Mutating a minibinder against a Colletotrichum CENP-V/GFA domain-containing protein

Target sequence: MGLKGSCMCQGIKYESSGAFIFDQPGWAAGWDLIRGTEQPLTRDVTEEPKTTALCHCLDCQKWTGSAFTPNAVVSRTAFKVTQGTPDYPVHDLTCEPKSYDVIGDSGKVNRHYFCPTCGSSLYTELDIWPDLTCIKAGGLDEGRAELDGKPAAEIYCKRRVSYLTGIPGVNQAEGLE

Starting binder: GTDFLKDMSDAELSDFSVALVALLWQNRPKSGDSPSERAARQELRRRIRALMAAVQRVREDRQ

Here is the predicted structure of the unmutated complex.
């Protein structure tokens, strides 16, 4: 199912294309390198793709004014801004995503994109993971069902506020992974 | 090796990176793991990270 999201003022819209197929024929060599003789890796990967995560990092907390951010991680090439660009402006307002860039724990740049009109956080680009886009999932209009179940992970858990506890059964990472 | 990555398009590499992140998150060591299970999972994770780094190098070489 495809994802569609927007900012609060509706000046910016974005999409991520639909179905993600984990078991592609060209990936077999990669799976062999990872698992060696381990049998059910493809079953573990393809049974239900879960690329959602709760991020407890301090930058997310400060940027959004919240205890954590929900994230839907998508392929960079499948993600596009569909409204709020020079080619697709809003009515009589020009509204483009603007970034605020910070150096993450890795020493690589993290670009935090937001709507300059209403301030909504939209998505993050992490140079340590240049092939991915991290959608701030609170902005999703379609595909929100991806948020209804348990996330695949909680990350930067060393920064989780003390009044929250980890979700039972969800992998807890001290940092990004 | 990782030469097979050079045959992937940018879109295929990006999709593969998402799969690798999902595997990395799904294979965190668990508190109930025996010492041998923990070691095997740690090795699996090392291989996943190495492959993620190889993907990034292929993308960088194309730029």
């Amino acid at each position: 199912m495809g994802l569609k999201g927007s900012c609060m003022c509706q000046g910016i819209k974005y999409e991520s294309s639909g179905a993600f197929i984990f078991d592609q024929p060209g990936w077999a060599a990669g799976w062999d390198l990872i698992r060696g003789t381990e049998q059910p890796l493809t079953r573990d990967v393809t049974e239900e793709p879960k690329t959602t995560a709760l991020c407890h990092c301090l930058d997310c907390q400060k940027w959004t004014g919240s205890a954590f951010t929900p994230n839907a991680v998508v392929s960079r090439t499948a993600f596009k801004v569909t409204q709020g660009t020079p080619d697709y402006p809003v009515h009589d307002l020009t509204c483009e995503p603007k970034s605020y860039d910070v150096i993450g724990d890795s020493g690589k740049v993290n670009r935090h994109y937001f709507c300059p009109t209403c301030g909504s956080s939209l998505y993050t680009e992490l140079d340590i993971w240049p092939d991915l886009t991290c959608i701030k999932a609170g902005g999703l209009d379609e595909g929100r069902a991806e948020l209804d179940g348990k996330p695949a992970a909680e990350i930067y858990c060393k920064r989780r506020v003390s009044y929250l506890t980890g979700i039972p059964g969800v992998n807890q990472a001290e940092g990004l992974e | 090796g990782t030469d097979f990555l050079k045959d992937m398009s940018d879109a295929e590499l990006s999709d593969f990176s998402v799969a690798l992140v999902a595997l990395l998150w799904q294979n965190r060591p668990k508190s109930g793991d025996s010492p041998s299970e923990r070691a095997a999972r740690q090795e699996l994770r090392r291989r996943i990270r190495a492959l993620m780094a190889a993907v990034q190098r292929v993308r960088e070489d194309r730029q």

All structures and binding changes here come from a computational model judging predicted interfaces, not from measurement.

Problem: What does M52R, in the binder's third helix, do?

Solution: Predicted binding is about unchanged. Met52 packs against the target's Trp129, whereas arginine forms a salt bridge with its Asp131. Binder Arg45 meanwhile loses its bridge to target Glu177, so gains and losses may cancel. The starting binder remains the parent sequence.

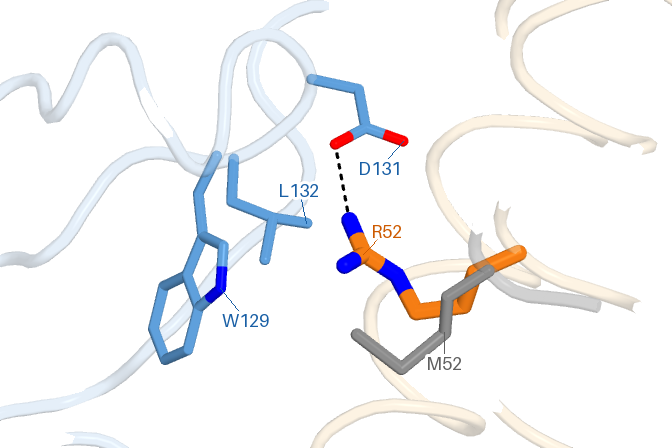
M52R near target Trp129 and Asp131, with the old side chain gray, the new one orange and target residues blue. Only one of the repeated predictions is pictured each time, with dashes for its possible hydrogen bonds; the text goes by what most predictions agree on, which may be fewer bonds.

Problem: How does V55I, in the same helix, fare?

Solution: It is predicted to be neutral and is not kept. Both side chains only graze the target's Asp131, leaving an extra methyl group little to do.

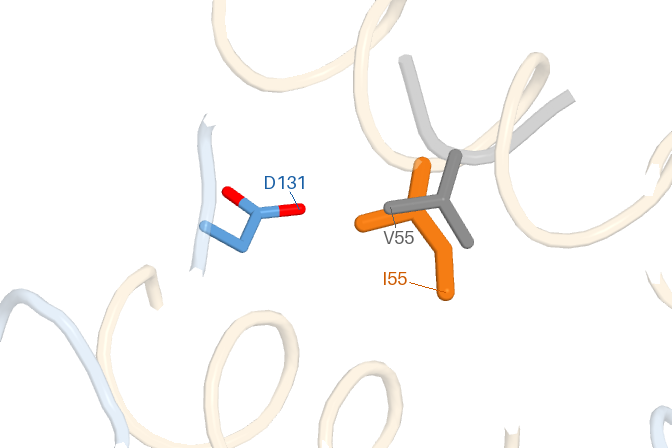
V55I beside target Asp131.

Problem: What follows from combining E12Q, F16M, Q26E and R49H?

Solution: The modelled interface improves greatly, and this becomes the parent sequence. In the second helix, Gln12 and Glu26 replace residues that hardly reach the target, and hydrogen-bond to its Gln24 and Thr42 respectively. Met16 keeps phenylalanine's contact with target Trp27 but not Trp31. In the third helix, His49 swaps arginine's salt bridge with target Glu177 for a hydrogen bond. The new polar contacts may help, but no mutation can be credited alone.

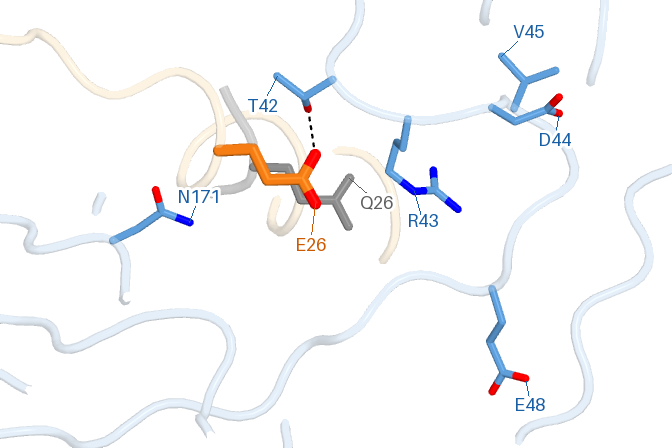
Q26E with target Thr42, Arg43 and Asn171.

Problem: What happens with V18N, in the second helix?

Solution: The variant is far less likely to bind, by the model, and is set aside. Val18 nestles among the target's Phe20, Thr51, Val74, Ser75 and Leu132. With asparagine, no reliable binding arrangement emerges, plausibly because a polar amide is costly to bury in this largely nonpolar pocket.

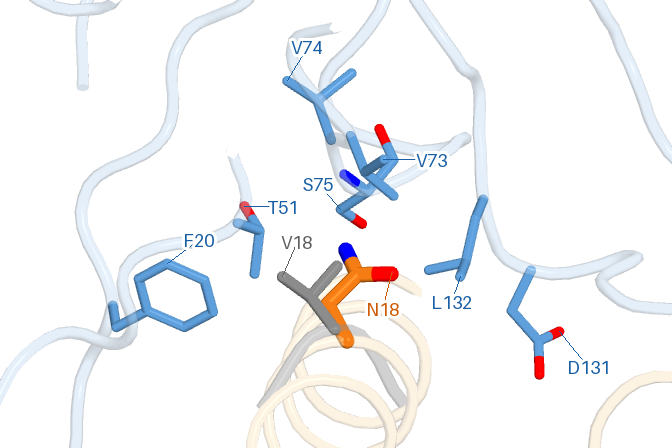
V18N laid onto the parent's pose, near target Phe20, Val74 and Leu132.

Problem: How do M16L, S17P, R45F and Q56R act together?

Solution: Predicted binding is sharply reduced, so the parent sequence stands. The original residues contact the target's Trp27, Asp131, Glu177 and Pro130 respectively, but the variant cannot be placed with confidence. Proline is one suspect, since it removes serine's hydrogen bond to Asp131 and tends to disrupt helices.

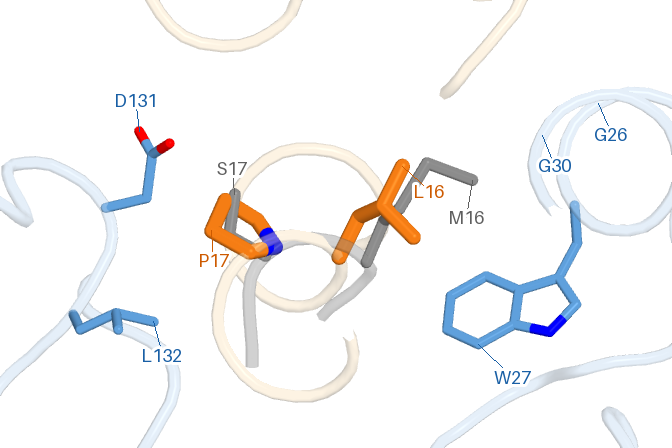
M16L and S17P laid onto the parent's pose, near target Trp27 and Asp131.

Problem: What is the effect of F4H, M8A, A11D and E26Q?

Solution: This set is predicted to be strongly deleterious and is dropped. In the first helix, Phe4 covers the target's Gly26, Ala29, Gly30 and Leu33, while histidine retains only Ala29. Ala8 loses methionine's contact with target Gly26, and Gln26 gives up the hydrogen bond to target Thr42. Asp11 gains one to target Thr77, apparently too little compensation.

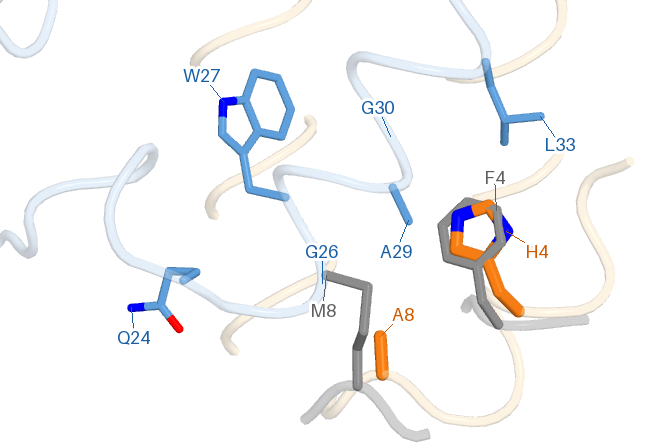
F4H and M8A near target Gly26, Ala29, Gly30 and Leu33.

Problem: How does the binder respond to T2D, N27I, R45L and R47K?

Solution: It is predicted to bind much worse, and none is retained. Leu45 cannot reproduce arginine's salt bridge and backbone hydrogen bond with the target's Glu177, a possible cause. Position 47 shifts from target Ile34 to Thr37, while positions 2 and 27 make little contact before or after.

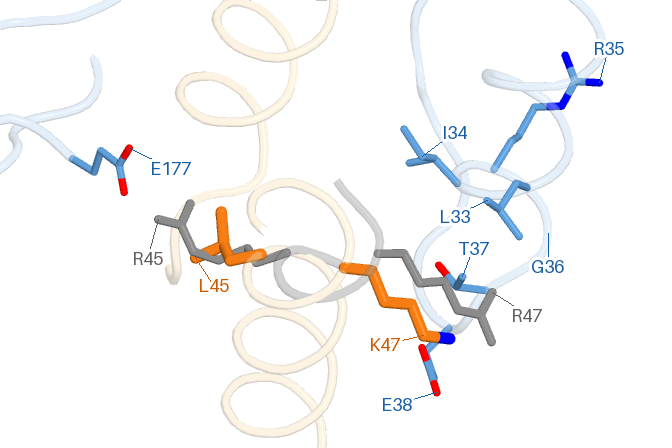
R47K and R45L near target Ile34, Thr37 and Glu177.

Problem: What does R28I, in the loop after the second helix, do?

Solution: Predicted binding is improved, giving a new parent sequence. Arg28 lies against the target's Asn171 and Gln172 and hydrogen-bonds to the latter's backbone. Isoleucine forfeits that bond but extends the packing to Ala173, suggesting that compact nonpolar bulk suits this stretch. Binder Ser14 also gains hydrogen bonds to target Ser75 and the backbones of Arg76 and Asp131.

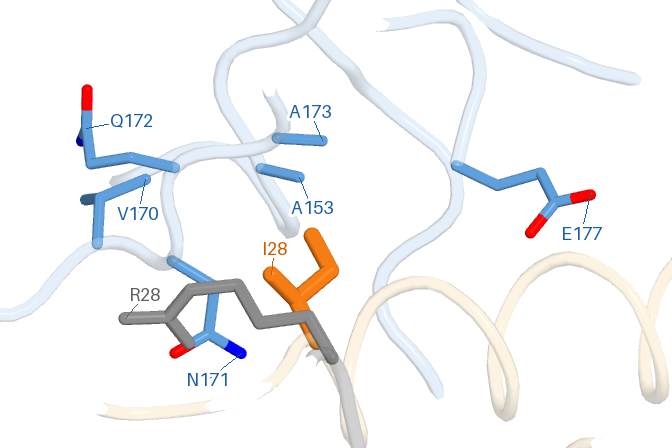
R28I against target Asn171, Gln172 and Ala173.

Problem: What comes of V21I, I28V, R41F and L44F?

Solution: The modelled interface deteriorates, so they are discarded. Ile21 keeps valine's contacts with the target's Trp129 and Leu132, Phe44 adds target Leu41 to its Ile34 contact, and position 41 stays peripheral. The shorter Val28 holds only target Ala173, losing Asn171 and Gln172, which may contribute.

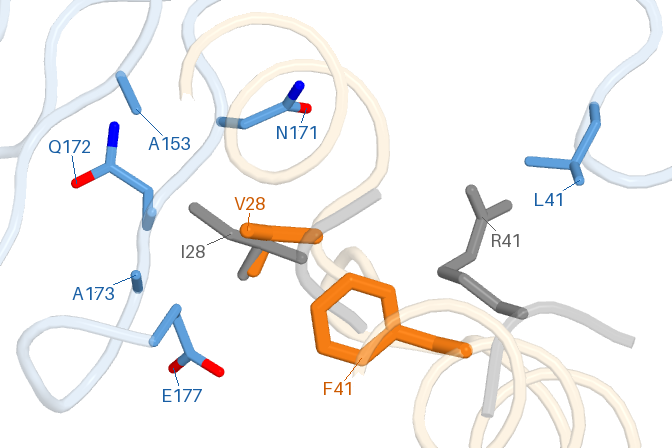
I28V and R41F near target Leu41, Asn171, Gln172 and Ala173.

Problem: Does D10N, in the second helix, change anything?

Solution: Predicted binding stays about level, and the parent sequence stands. Either residue merely brushes the target's Thr77. Binder Ser14 loses hydrogen bonds to target Ser75 and Arg76, so those seem dispensable.

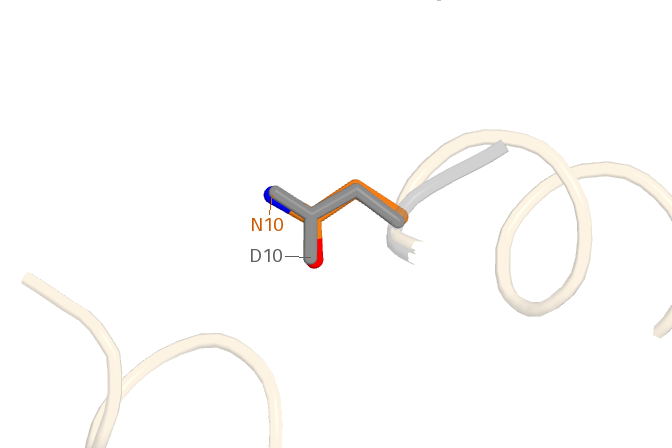
D10N, with no target residue close enough to draw.

Problem: How do A11L, V21K, E26K and I28A fare?

Solution: The variant is predicted to bind far worse and is not kept. In the current parent sequence, Glu26 forms a salt bridge with the target's Arg43, which lysine cannot do. Ala28 loses isoleucine's packing, and Leu11 stays marginal. Lys21 gains a bridge to target Glu177 but puts a charge beside Trp129 and Leu132. Several of these changes could share the blame.

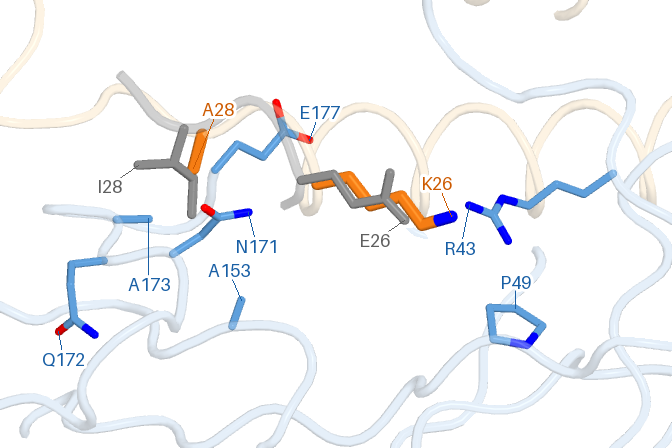
E26K and I28A near target Arg43, Asn171 and Ala173.

Problem: What does V18N do now that the parent sequence carries Ile28?

Solution: It is predicted to be deleterious and is dropped. Asparagine hydrogen-bonds to the backbone of the target's Asp131 and touches Phe20 and Leu132, but loses valine's packing on Ile21, Thr51, Val74 and Ser75. Both rounds testing V18N suggest that this pocket prefers a nonpolar occupant.

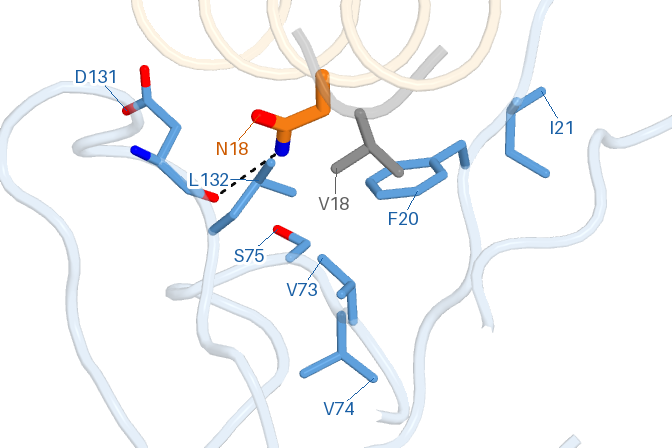
V18N among target Phe20, Ile21, Val74, Asp131 and Leu132.

Problem: What about A22G, in the second helix?

Solution: The mutation is predicted to be neutral and is not adopted. Like alanine, glycine only skims the target's Pro49, Lys50 and Thr51, so the methyl group appears to add little.

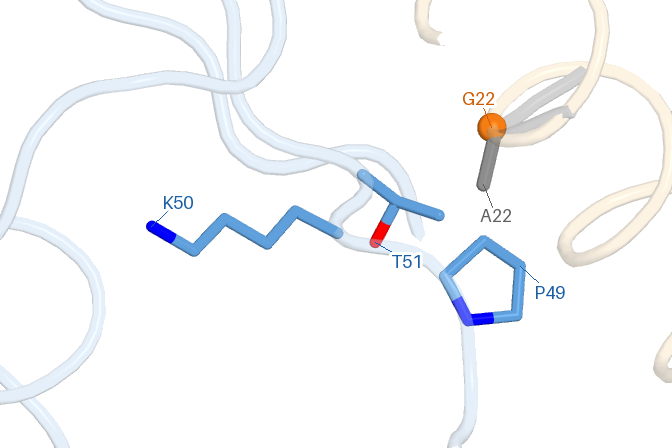
A22G facing target Pro49, Lys50 and Thr51.

Problem: How does R41Y, in the third helix, fare?

Solution: Binding becomes less likely, by the model, and arginine stays. Arg41 scarcely meets the target's Leu41, whereas tyrosine hydrogen-bonds to its Glu177. Binder Trp25 loses contact with target Thr51, but the contacts offer no clear explanation.

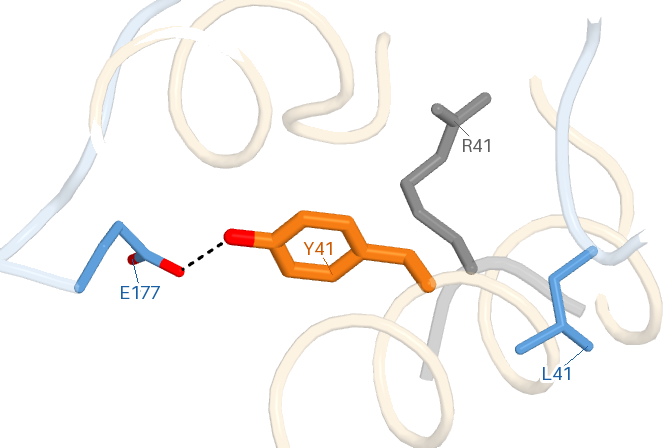
R41Y near target Leu41 and Glu177.

Problem: What does the loop mutation K30Q do?

Solution: Predicted binding is essentially unchanged, so lysine stays. Glutamine turns a glancing contact with the target's Asn171 into a hydrogen bond, which may gain little where water can serve equally well.

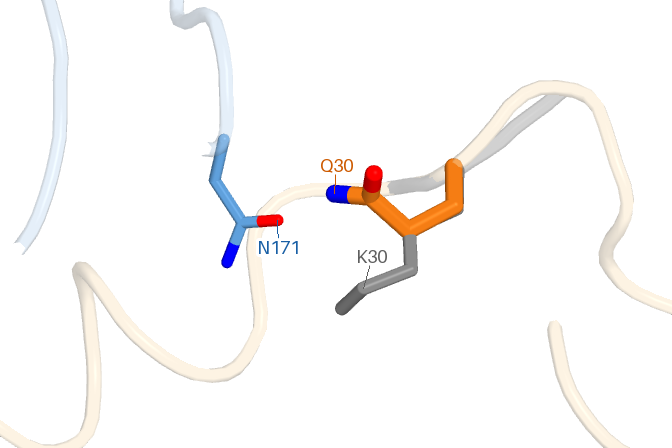
K30Q beside target Asn171.

Problem: What results from F4E, L23F, E26R and R45L?

Solution: The modelled interface deteriorates badly, and the set is discarded. Glu4 loses phenylalanine's packing on the target's Ala29 and Gly30, and Phe23 trades target Trp31 for Val45 and Pro49. Arg26 reaches target Asp44 but gives up the bridge to Arg43, while Leu45 again lets go of target Glu177. The individual costs cannot be separated.

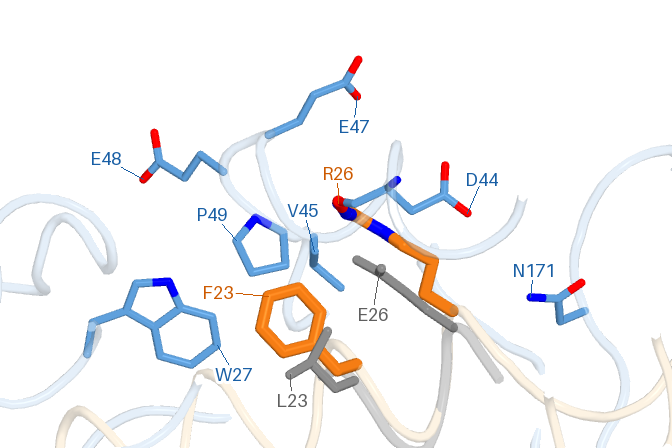
E26R and L23F near target Trp27, Asp44, Val45 and Pro49.

Problem: What is the effect of L24Q, in the second helix?

Solution: The variant is predicted to bind worse, and leucine stays. Leu24 packs against the target's Glu177. Glutamine hydrogen-bonds to it instead, and binder Arg45 loses its salt bridge there. The amide may compete with arginine while providing less nonpolar cover.

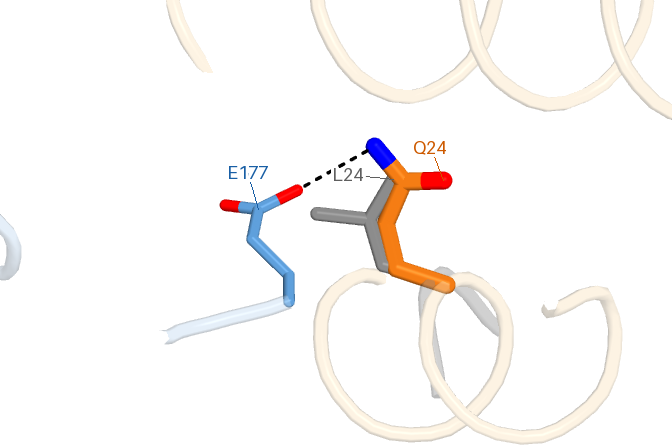
L24Q beside target Glu177.

Problem: How does R59I, in the third helix, fare?

Solution: It is predicted to be neutral and is not carried forward. Isoleucine still packs on the target's Asp131 without arginine's salt bridge, suggesting that this charge pair contributes little.

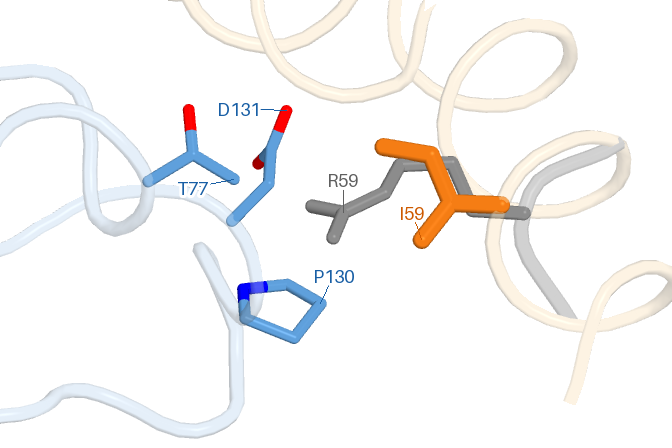
R59I near target Pro130 and Asp131.

Problem: What does W25H, in the second helix, do?

Solution: Predicted binding is reduced, so tryptophan stays. Its large ring spans a broad pocket in the target. Histidine keeps Ala153, Ile155, Glu177 and the hydrogen bonds to Asn171 and Leu176, but loses Thr51, Ala53, Val73, Trp129 and Ala152. The smaller, more polar ring probably leaves the pocket underfilled.

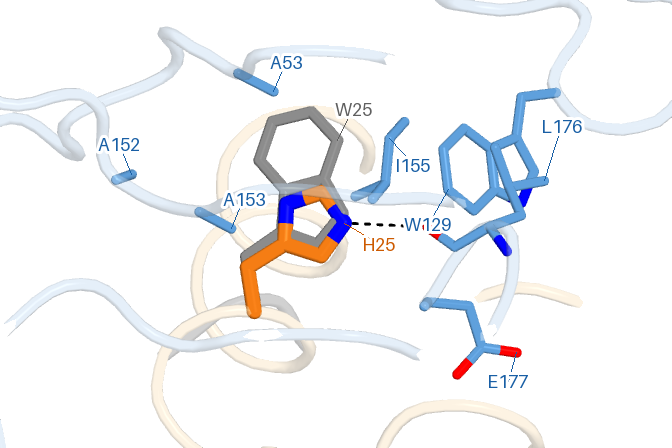
W25H among target Ala53, Trp129, Ala153 and Ile155.

The best design carries E12Q, F16M, Q26E, R49H and R28I, and is predicted to bind far better than the starting binder.

Final binder: GTDFLKDMSDAQLSDMSVALVALLWENIPKSGDSPSERAARQELRRRIHALMAAVQRVREDRQ

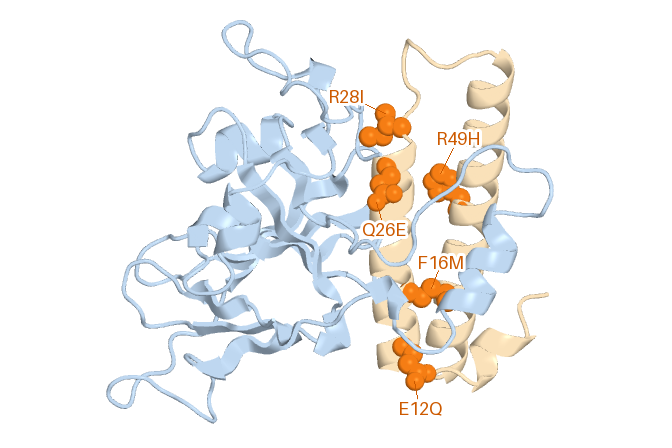
The whole final complex, with the target pale blue, the binder pale orange and side chains that differ from the start as orange spheres.

The predictions favor a nonpolar core on the binder's second helix: valine at 18 against target Val74 and Leu132, a large aromatic at 25 between target Trp129 and Ile155, and leucine at 24 against target Glu177. In the following loop, isoleucine at 28 suits the target's Asn171 to Ala173. Each of these has support from a single mutation.

Less certainly, since the evidence comes from combined mutations, they favor phenylalanine at binder position 4 over target Ala29 and Gly30, glutamate at 26 near target Arg43, and arginine at 45 facing target Glu177. Gln12, Met16 and His49 are worth keeping as part of the set they arrived in. Binder positions 10, 22, 30, 52, 55 and 59 tolerate the substitutions tried.

The model argues against polar replacements at 18, 24 and 25, tyrosine at 41, and probably proline within the second helix. Here a new hydrogen bond alone is a poor guide to predicted binding, especially when it costs nonpolar packing.